The target is the RsbT co-antagonist protein RsbRD N-terminal domain-containing protein from Desulfarculaceae.

Target sequence: MTLKELLAKKKKAIVAGWMDSVIETYPEETAQFLRKKSDRMLNPVGAAIETETERLFDLILEGIDPEKATKFLDNIIRIRAIQDFRPAQALAFVFALKHVVRQVLGSDLAKGGHADELWDLDKEIDRLALISFEIYMAVREQIYQLKAKEVHSNAFMLLRRSGLLVEQEGASADEGESD

Starting minibinder sequence: MNELIKEAEKKLEIYKNSDDYAEAGFQVGQMQVPIMLAILSDDSLTEEEKAELLKLYDELGEVRDELKKKYEEEKAQ

Here is the predicted structure of the unmutated complex.
């Protein structure tokens, strides 16, 4: 039986263990609510974790299409970047799949004969981690730019009200009159 | 967009003074996600709409952090 056939046979257990590895990066008081199968409108983060881990696993079985991998990773990595996870914590779950696979397949791997296939799987997972890093950094940059623009706009309005700012010709586009 | 603002304001109203700090913190924090996703991804939003959503995002974050602090104080007792 090939490694991919074993992975497909054990898909349910692997995807469940992988979901758990993502959820365990949250504080326990949050993790308990993420695990609930209640209304997806009330738990969109838990729903995304469930959906995207399964989609990513299926993509590994099919052969990784970089465009699909990026799309599925984007759906979960965006959320984790928004939740202000540090890079290592946001991305560690991708590497955790290596461990989950070995834990679930345990005795089936002990027979031997899958070393080359495991090596190839590990390289595929490493590629997913690199894609994830690119996504994370792009999203954090967008959030930083958004927050920097807000601070600049507020400081500009404060300085203008206080009379400390010499008004720039043609630069009032960032002035903002809302408040 | 109006539905997103209404839901955020509803979550703040319900959970800001809740005695169930873990649930309230979760619900408030969960609401930050669709708000920021809209700001980052919805090209139809005006700058005024994005600024309004960003204020709600920040307010939700402040409430979430306060609820987390209360939860940890309660758990330490």
């Amino acid at each position: 039986m090939t490694l991919k056939e074993l992975l497909a046979k054990k898909k349910k257990a692997i995807v469940a263990g992988w979901m758990d590895s993502v959820i365990e990066t949250y504080p326990e008081e949050t993790a308990q609510f993420l695990r609930k199968k209640s209304d997806r409108m009330l738990n969109p983060v838990g729903a995304a974790i469930e959906t995207e881990t399964e989609r990513l696993f299926d993509l590994i079985l099919e052969g990784i299409d970089p465009e699909k991998a990026t799309k599925f990773l984007d759906n979960i990595i965006r959320i984790r970047a928004i939740q202000d996870f540090r890079p290592a914590q946001a991305l560690a779950f991708v590497f955790a799949l290596k461990h989950v696979v070995r834990q679930v397949l345990g005795s089936d791997l002990a027979k031997g004969g899958h070393a080359d296939e495991l090596w190839d799987l590990d390289k595929e997972i490493d590629r997913l981690a690199l894609i994830s890093f690119e996504i994370y950094m792009a999203v954090r940059e967008q959030i930083y730019q958004l927050k920097a623009k807000e601070v600049h706009s507020n400081a500009f309005m404060l300085l203008r009200r206080s009379g400390l700012l010499v008004e720039q010709e043609g630069a009032s586009a960032d002035e903002g009159e809302s408040d | 967009m109006n539905e997103l603002i209404k839901e955020a304001e509803k979550k703040l109203e319900i959970y800001k003074n809740s005695d169930d700090y873990a649930e309230a913190g979760f619900q408030v924090g969960q609401m930050q996600v669709p708000i920021m996703l809209a700001i980052l991804s919805d090209d139809s939003l005006t700058e005024e709409e994005k600024a309004e959503l960003l204020k709600l995002y920040d307010e939700l974050g402040e409430v979430r952090d306060e609820l987390k602090k209360k939860y940890e104080e309660e758990k330490a007792q």

All structures and binding outcomes described here were computed with a model rather than measured.

## Round 1: E23→Q

The swap E23→Q, in the binder's second helix, improved predicted binding, and this design became the template, the best so far and the basis for further swaps. The glutamate had rested against target F33, whereas the glutamine only grazed it. Nearby, binder F26 picked up target Y26 and V45, and the backbone of binder G29 formed a hydrogen bond to target Q83, although binder V33 and L40 gave up some packing. Glutamine is about the size of glutamate, so the likely benefit was the removal of a charge beside an aromatic patch.

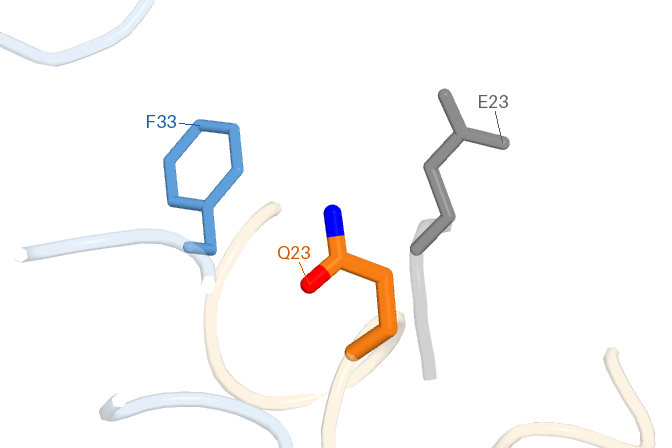
Binder swap E23→Q beside target F33, with the old side chain in gray, the new one in orange and the target residue in blue. Each close-up shows one of several predicted models, with close polar atoms joined by dashes; the text follows the consensus of the predictions, so the two can differ.

## Round 2: L37→A/L54→I

With L37→A/L54→I, predicted affinity decreased sharply, and the template was kept. Binder L37, in helix 2, had lain against target R78 and I82, and binder L54, in helix 3, against target L146, K147 and E150. The model could not place the variant on the target reliably, so there were no new contacts to compare. Alanine removes most of a leucine's nonpolar surface, and isoleucine branches closer to the backbone, which suits a helix less well. Either swap, or both, could have been responsible.

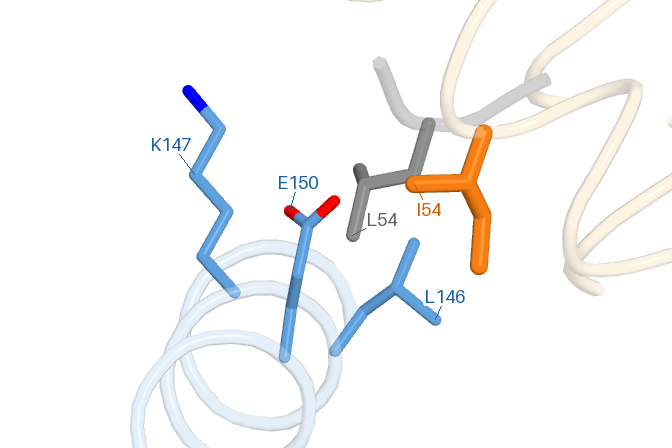
Binder swap L54→I with target L146, K147 and E150.

## Round 3: S41→D

S41→D gave a better predicted binder and was carried forward alongside Q23. The serine, in helix 2, had made no consistent contact with the target, but the aspartate formed a salt bridge with target R78. Binder L37 lost its packing against that arginine, while binder Y71 came against target E29. The gain probably came from placing a negative charge within reach of the arginine's positive group, at a position that had offered the interface little.

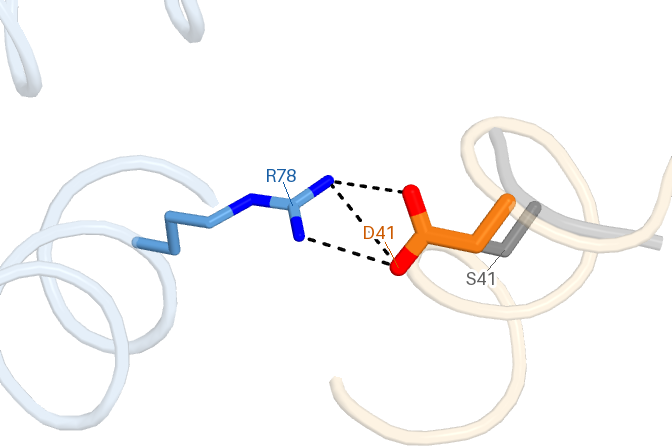
Binder swap S41→D with target R78.

## Round 4: M36→W

After M36→W in helix 2, the design was far less likely to bind, by the model, and the swap was dropped. The tryptophan met the same target residues as the methionine: I82, I143 and L146. Farther along the helix, binder Q30 traded its hydrogen bond to the backbone of target V45 for one to target N43, and binder F26 and G29 lost their respective contacts with target V45 and Q83. A flexible methionine may fit this hydrophobic patch in a way that a large, rigid ring cannot without displacing the helix.

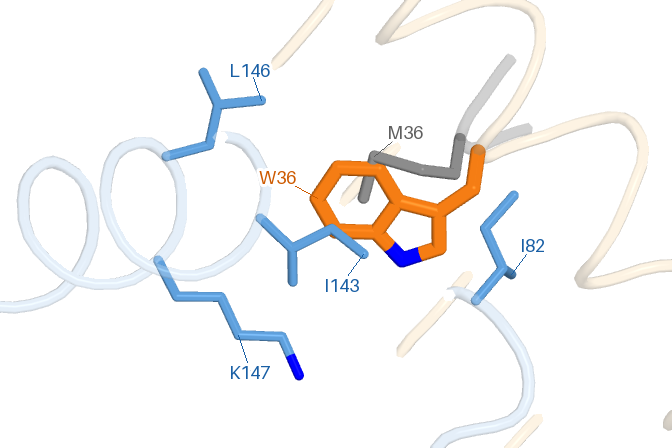
Binder swap M36→W with target I82, I143, L146 and K147.

## Round 5: Q32→L

Predicted binding was essentially unchanged by Q32→L in the binder's helix 2, so the template kept its glutamine. Both side chains only brushed target I82 and Q83. Binder F26, Y57 and R64 lost some packing, with no evident net cost. The added hydrophobic surface apparently brought nothing because it never settled against the target.

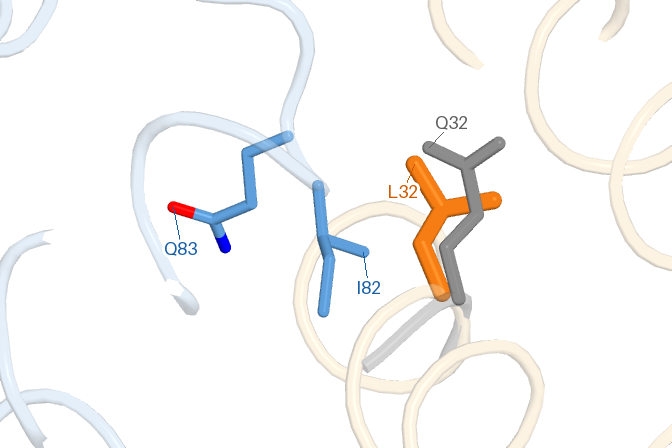
Binder swap Q32→L with target I82 and Q83.

## Round 6: D41→Y

D41→Y reduced predicted binding, and the aspartate stayed. The tyrosine still engaged target R78, lying against it and hydrogen bonding to it, and binder L37 regained its own contact with that arginine. The salt bridge, however, was gone. Together with the earlier serine, this suggested that R78 was better served by an opposite charge than by a neutral hydroxyl-bearing side chain, whether small or large.

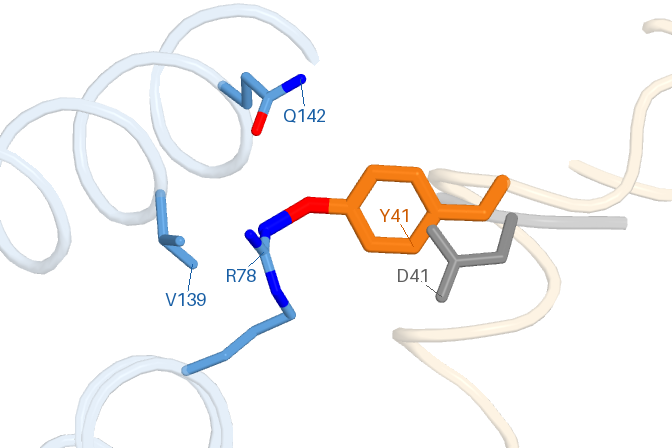
Binder swap D41→Y with target R78, V139 and Q142.

## Round 7: I39→L

The helix 2 swap I39→L made a poorer predicted binder and was not kept. Isoleucine had sat against target L146, which leucine scarcely reached. The hydrogen bonds from binder G29 to target Q83 and from binder Q30 to the backbone of target V45 also disappeared, as did binder F26's packing against V45. Because the two side chains are isomers, shape was the likely cause: the branching of isoleucine seemed to put nonpolar surface where L146 could meet it.

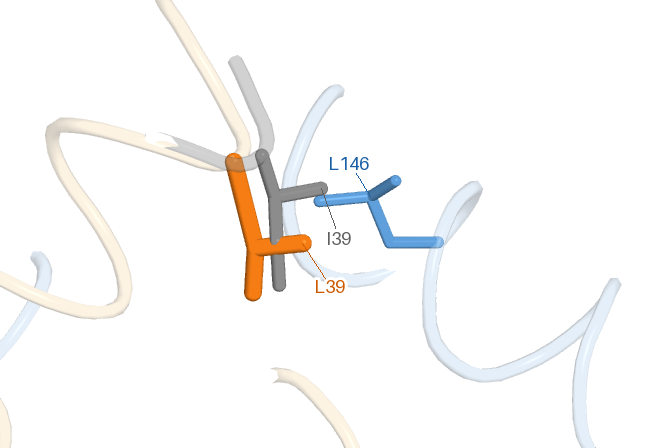
Binder swap I39→L with target L146.

## Round 8: Q30→V/E47→Y

Predicted binding was greatly reduced by Q30→V/E47→Y, and neither swap was retained. Binder Q30, in helix 2, had hydrogen bonded to the backbone of target L42 and V45 while lying along target N43, P44 and V45. Valine, shorter and without a polar side chain, kept only the packing against V45. In helix 3, the salt bridge from binder E47 to target K149 gave way to a tyrosine hydrogen bond with target E150, and binder M36 also parted from target L146. Losing polar anchors at separate sites plausibly explained the large drop, but their shares could not be separated.

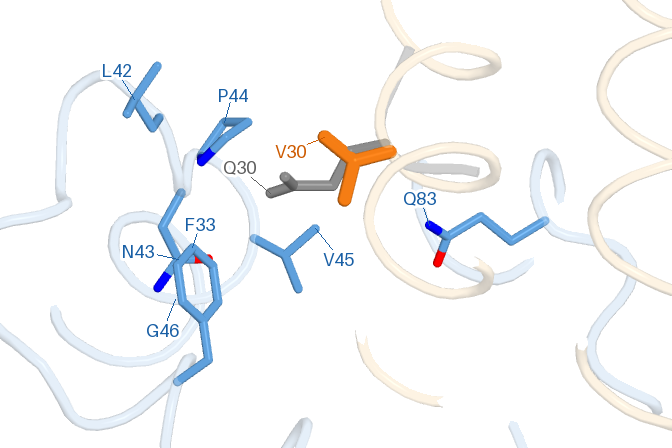
Binder swap Q30→V with target F33, the stretch from L42 to G46, and Q83.

## Round 9: L54→V/D58→S

Predicted affinity decreased with L54→V/D58→S, both in helix 3, leaving the template as it was. Valine touched target L146 and E150, as leucine had. The serine hydrogen bonded to target E150, whereas the aspartate had formed a salt bridge with target K147. Elsewhere, binder G29 and V33 lost contact with target Q83, and binder Y57 its packing against target I82. The smaller side chain at 54, the missing charge pair or both may have mattered, since neither swap was tried alone.

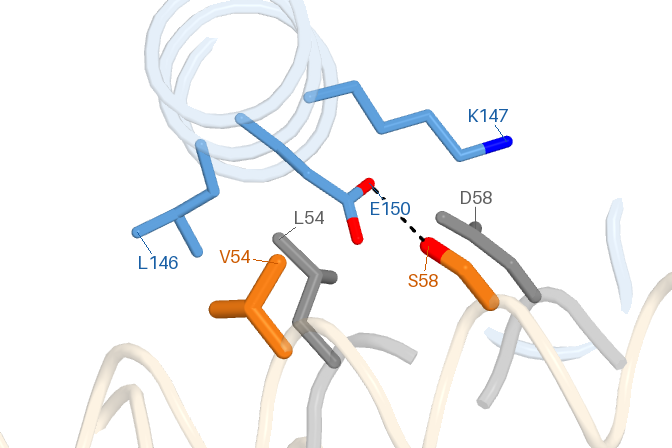
Binder swaps L54→V/D58→S with target L146, K147 and E150.

## Round 10: R64→Y

By the model, R64→Y in helix 3 left the design less likely to bind, so the arginine was kept. It had hydrogen bonded to the backbone of target Q83 and had both packed against and formed a salt bridge with target D84. The tyrosine did none of this and merely skimmed target P27 and T30. Binder A22 and F26 found new contacts with target F33 and N43, respectively, while other helix 2 contacts lapsed. Arginine's reach and positive charge probably suited this acidic spot better than a neutral ring did.

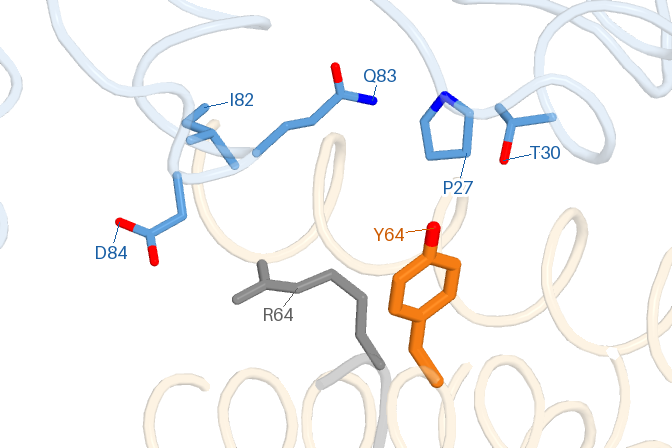
Binder swap R64→Y with target P27, T30, I82, Q83 and D84.

## Round 11: D58→W

D58→W left predicted binding about the same and was not adopted. The salt bridge to target K147 was lost, but the tryptophan lay against target I143 and K147 and hydrogen bonded to target E150. The new contacts may have offset the lost charge pair, or that pair may never have contributed much. In either case, binder position 58 had room for a large side chain and did not require a negative charge.

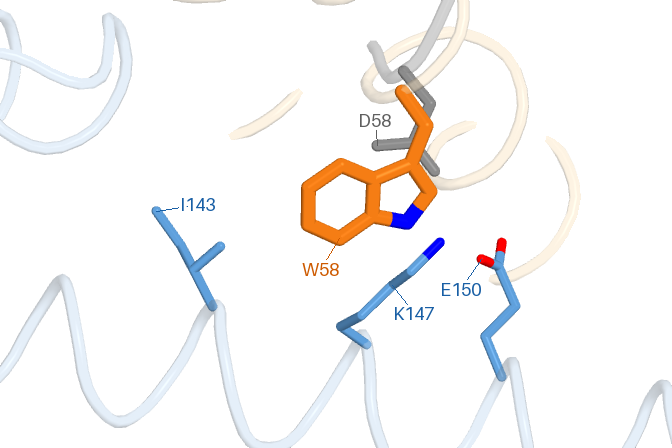
Binder swap D58→W with target I143, K147 and E150.

## Round 12: A22→W

With A22→W in helix 2, the design was a poorer predicted binder, and the alanine remained. It had made only glancing contact with target P27, E29 and T30, whereas the tryptophan pressed against target E29, T30 and F33. Meanwhile, binder F26 came away from target L34 and V45, binder G29 lost its hydrogen bond to target Q83, and binder D58 ended up near the like charge of target E150. The ring seemed to gain its local packing by shifting the binder at the expense of the wider fit.

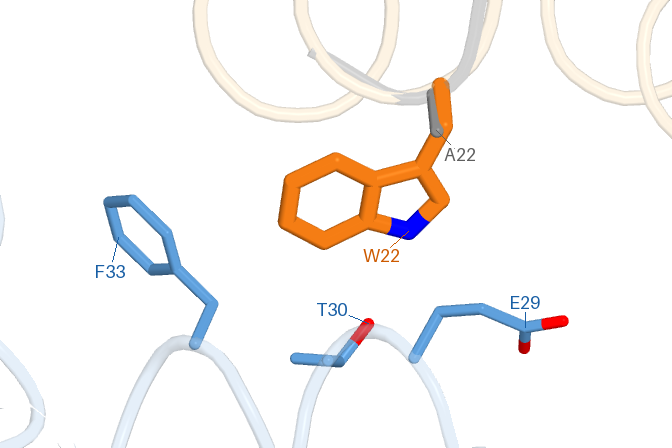
Binder swap A22→W with target E29, T30 and F33, the old binder overlaid on the new pose.

## Round 13: L40→S

L40→S caused a large decrease in predicted affinity and was discarded. The helix 2 leucine had rested on target Q142, which the serine hardly touched. Its neighbor, binder D41, lost the salt bridge with target R78, and binder G29 and Y57 lost contacts with target Q83 and I82, respectively. New packing by binder V33 and L37 did not make up for this. The leucine's bulk may therefore have both covered the target surface and helped hold the adjacent charge pair in place.

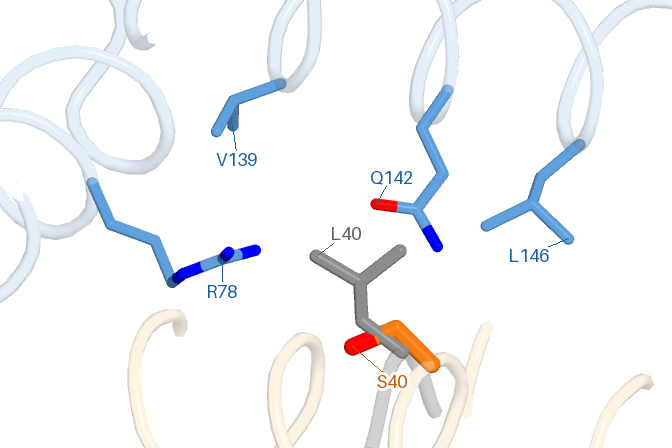
Binder swap L40→S with target R78, V139, Q142 and L146.

## Round 14: P34→I/L54→M

Predicted affinity increased with P34→I/L54→M, and both swaps joined the template. The proline in helix 2 had made no lasting contact, whereas the isoleucine settled against target P44. In helix 3, leucine's packing against target L146 and E150 became a light touch by methionine on those residues and target K147. Binder Q27 gained a hydrogen bond to the backbone of target L42, binder A22 met target F33, and binder F26 met target N43.

The new packing, with the removal of a proline from a helix, made I34 a plausible source of the gain, but no variant isolated it. The contacts of binder F26, G29 and M36 with target V45, Q83 and L146, respectively, were lost here too, so their loss alone was a weak explanation for earlier declines.

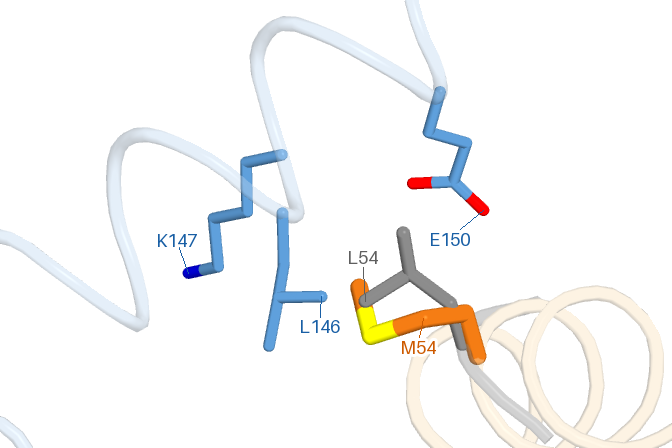
Binder swap L54→M with target L146, K147 and E150.

## Round 15: E9→A

After E9→A, predicted binding was effectively unchanged, and the template stood. Neither side chain at this position in the binder's first helix made steady contact with the target, which probably explained why removing the charge mattered so little.

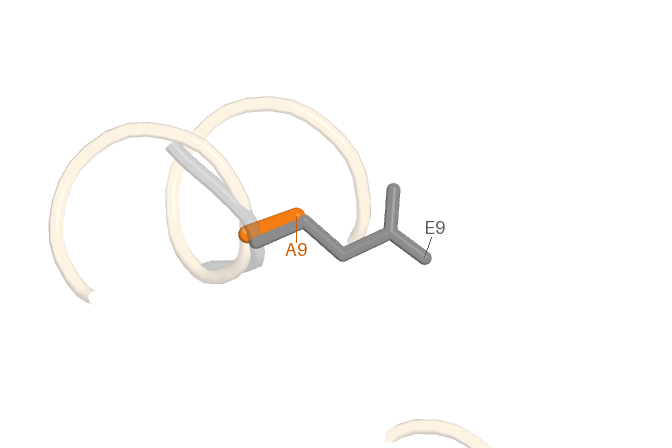
Binder swap E9→A, with no target residue close enough to be drawn.

## The resulting design

The best design was the template from round 14, carrying E23→Q/P34→I/S41→D/L54→M. It was a far better predicted binder than the starting design, and its interface was modelled with confidence.

Final sequence: MNELIKEAEKKLEIYKNSDDYAQAGFQVGQMQVIIMLAILDDDSLTEEEKAELMKLYDELGEVRDELKKKYEEEKAQ

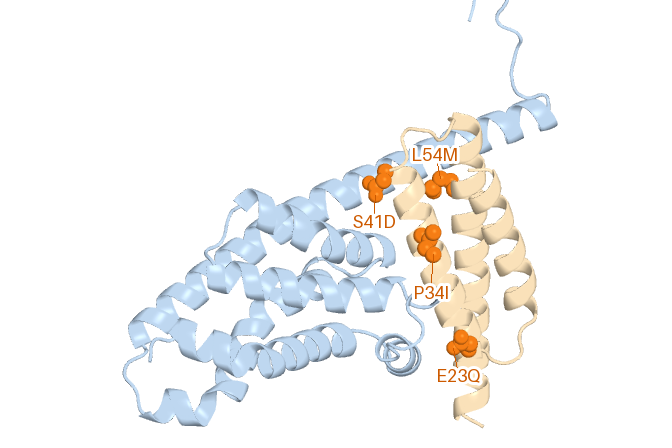
The whole final complex, with the target in pale blue, the binder in pale orange and the side chains that differ from the start as orange spheres.

## What the predictions favored

The binder's helix 2 carried most of the interface. At one end, the predictions favored neutral glutamine over glutamate at 23, beside target F33. Binder F26 and V33 supplied nonpolar packing but were never varied. Farther along, the predictions favored flexible methionine over tryptophan at 36, isoleucine over leucine at 39, leucine over serine at 40, and a negative charge at 41 facing target R78. In helix 3, arginine was preferred to tyrosine at 64, although its salt bridge with target D84 was not among the final contacts.

Paired swaps gave more tentative support to a hydrogen-bonding glutamine at binder position 30, isoleucine at 34 against target P44, leucine at 37 against target R78 and I82, and glutamate at 47 opposite target K149. The best residue at 54 stayed unresolved. Binder positions 9, 32 and 58 each tolerated a lone swap, and binder D58 and E72 remained near the like charges of target E150 and E29, with no evidence that relieving this would help.

The predictions disfavored tryptophan at binder positions 22 and 36, a small polar residue at 40, and tyrosine in place of the charges at 41 and 64. Overall, they rewarded side chains that matched the target's local shape and charge, and extra bulk or extra contacts alone were not enough.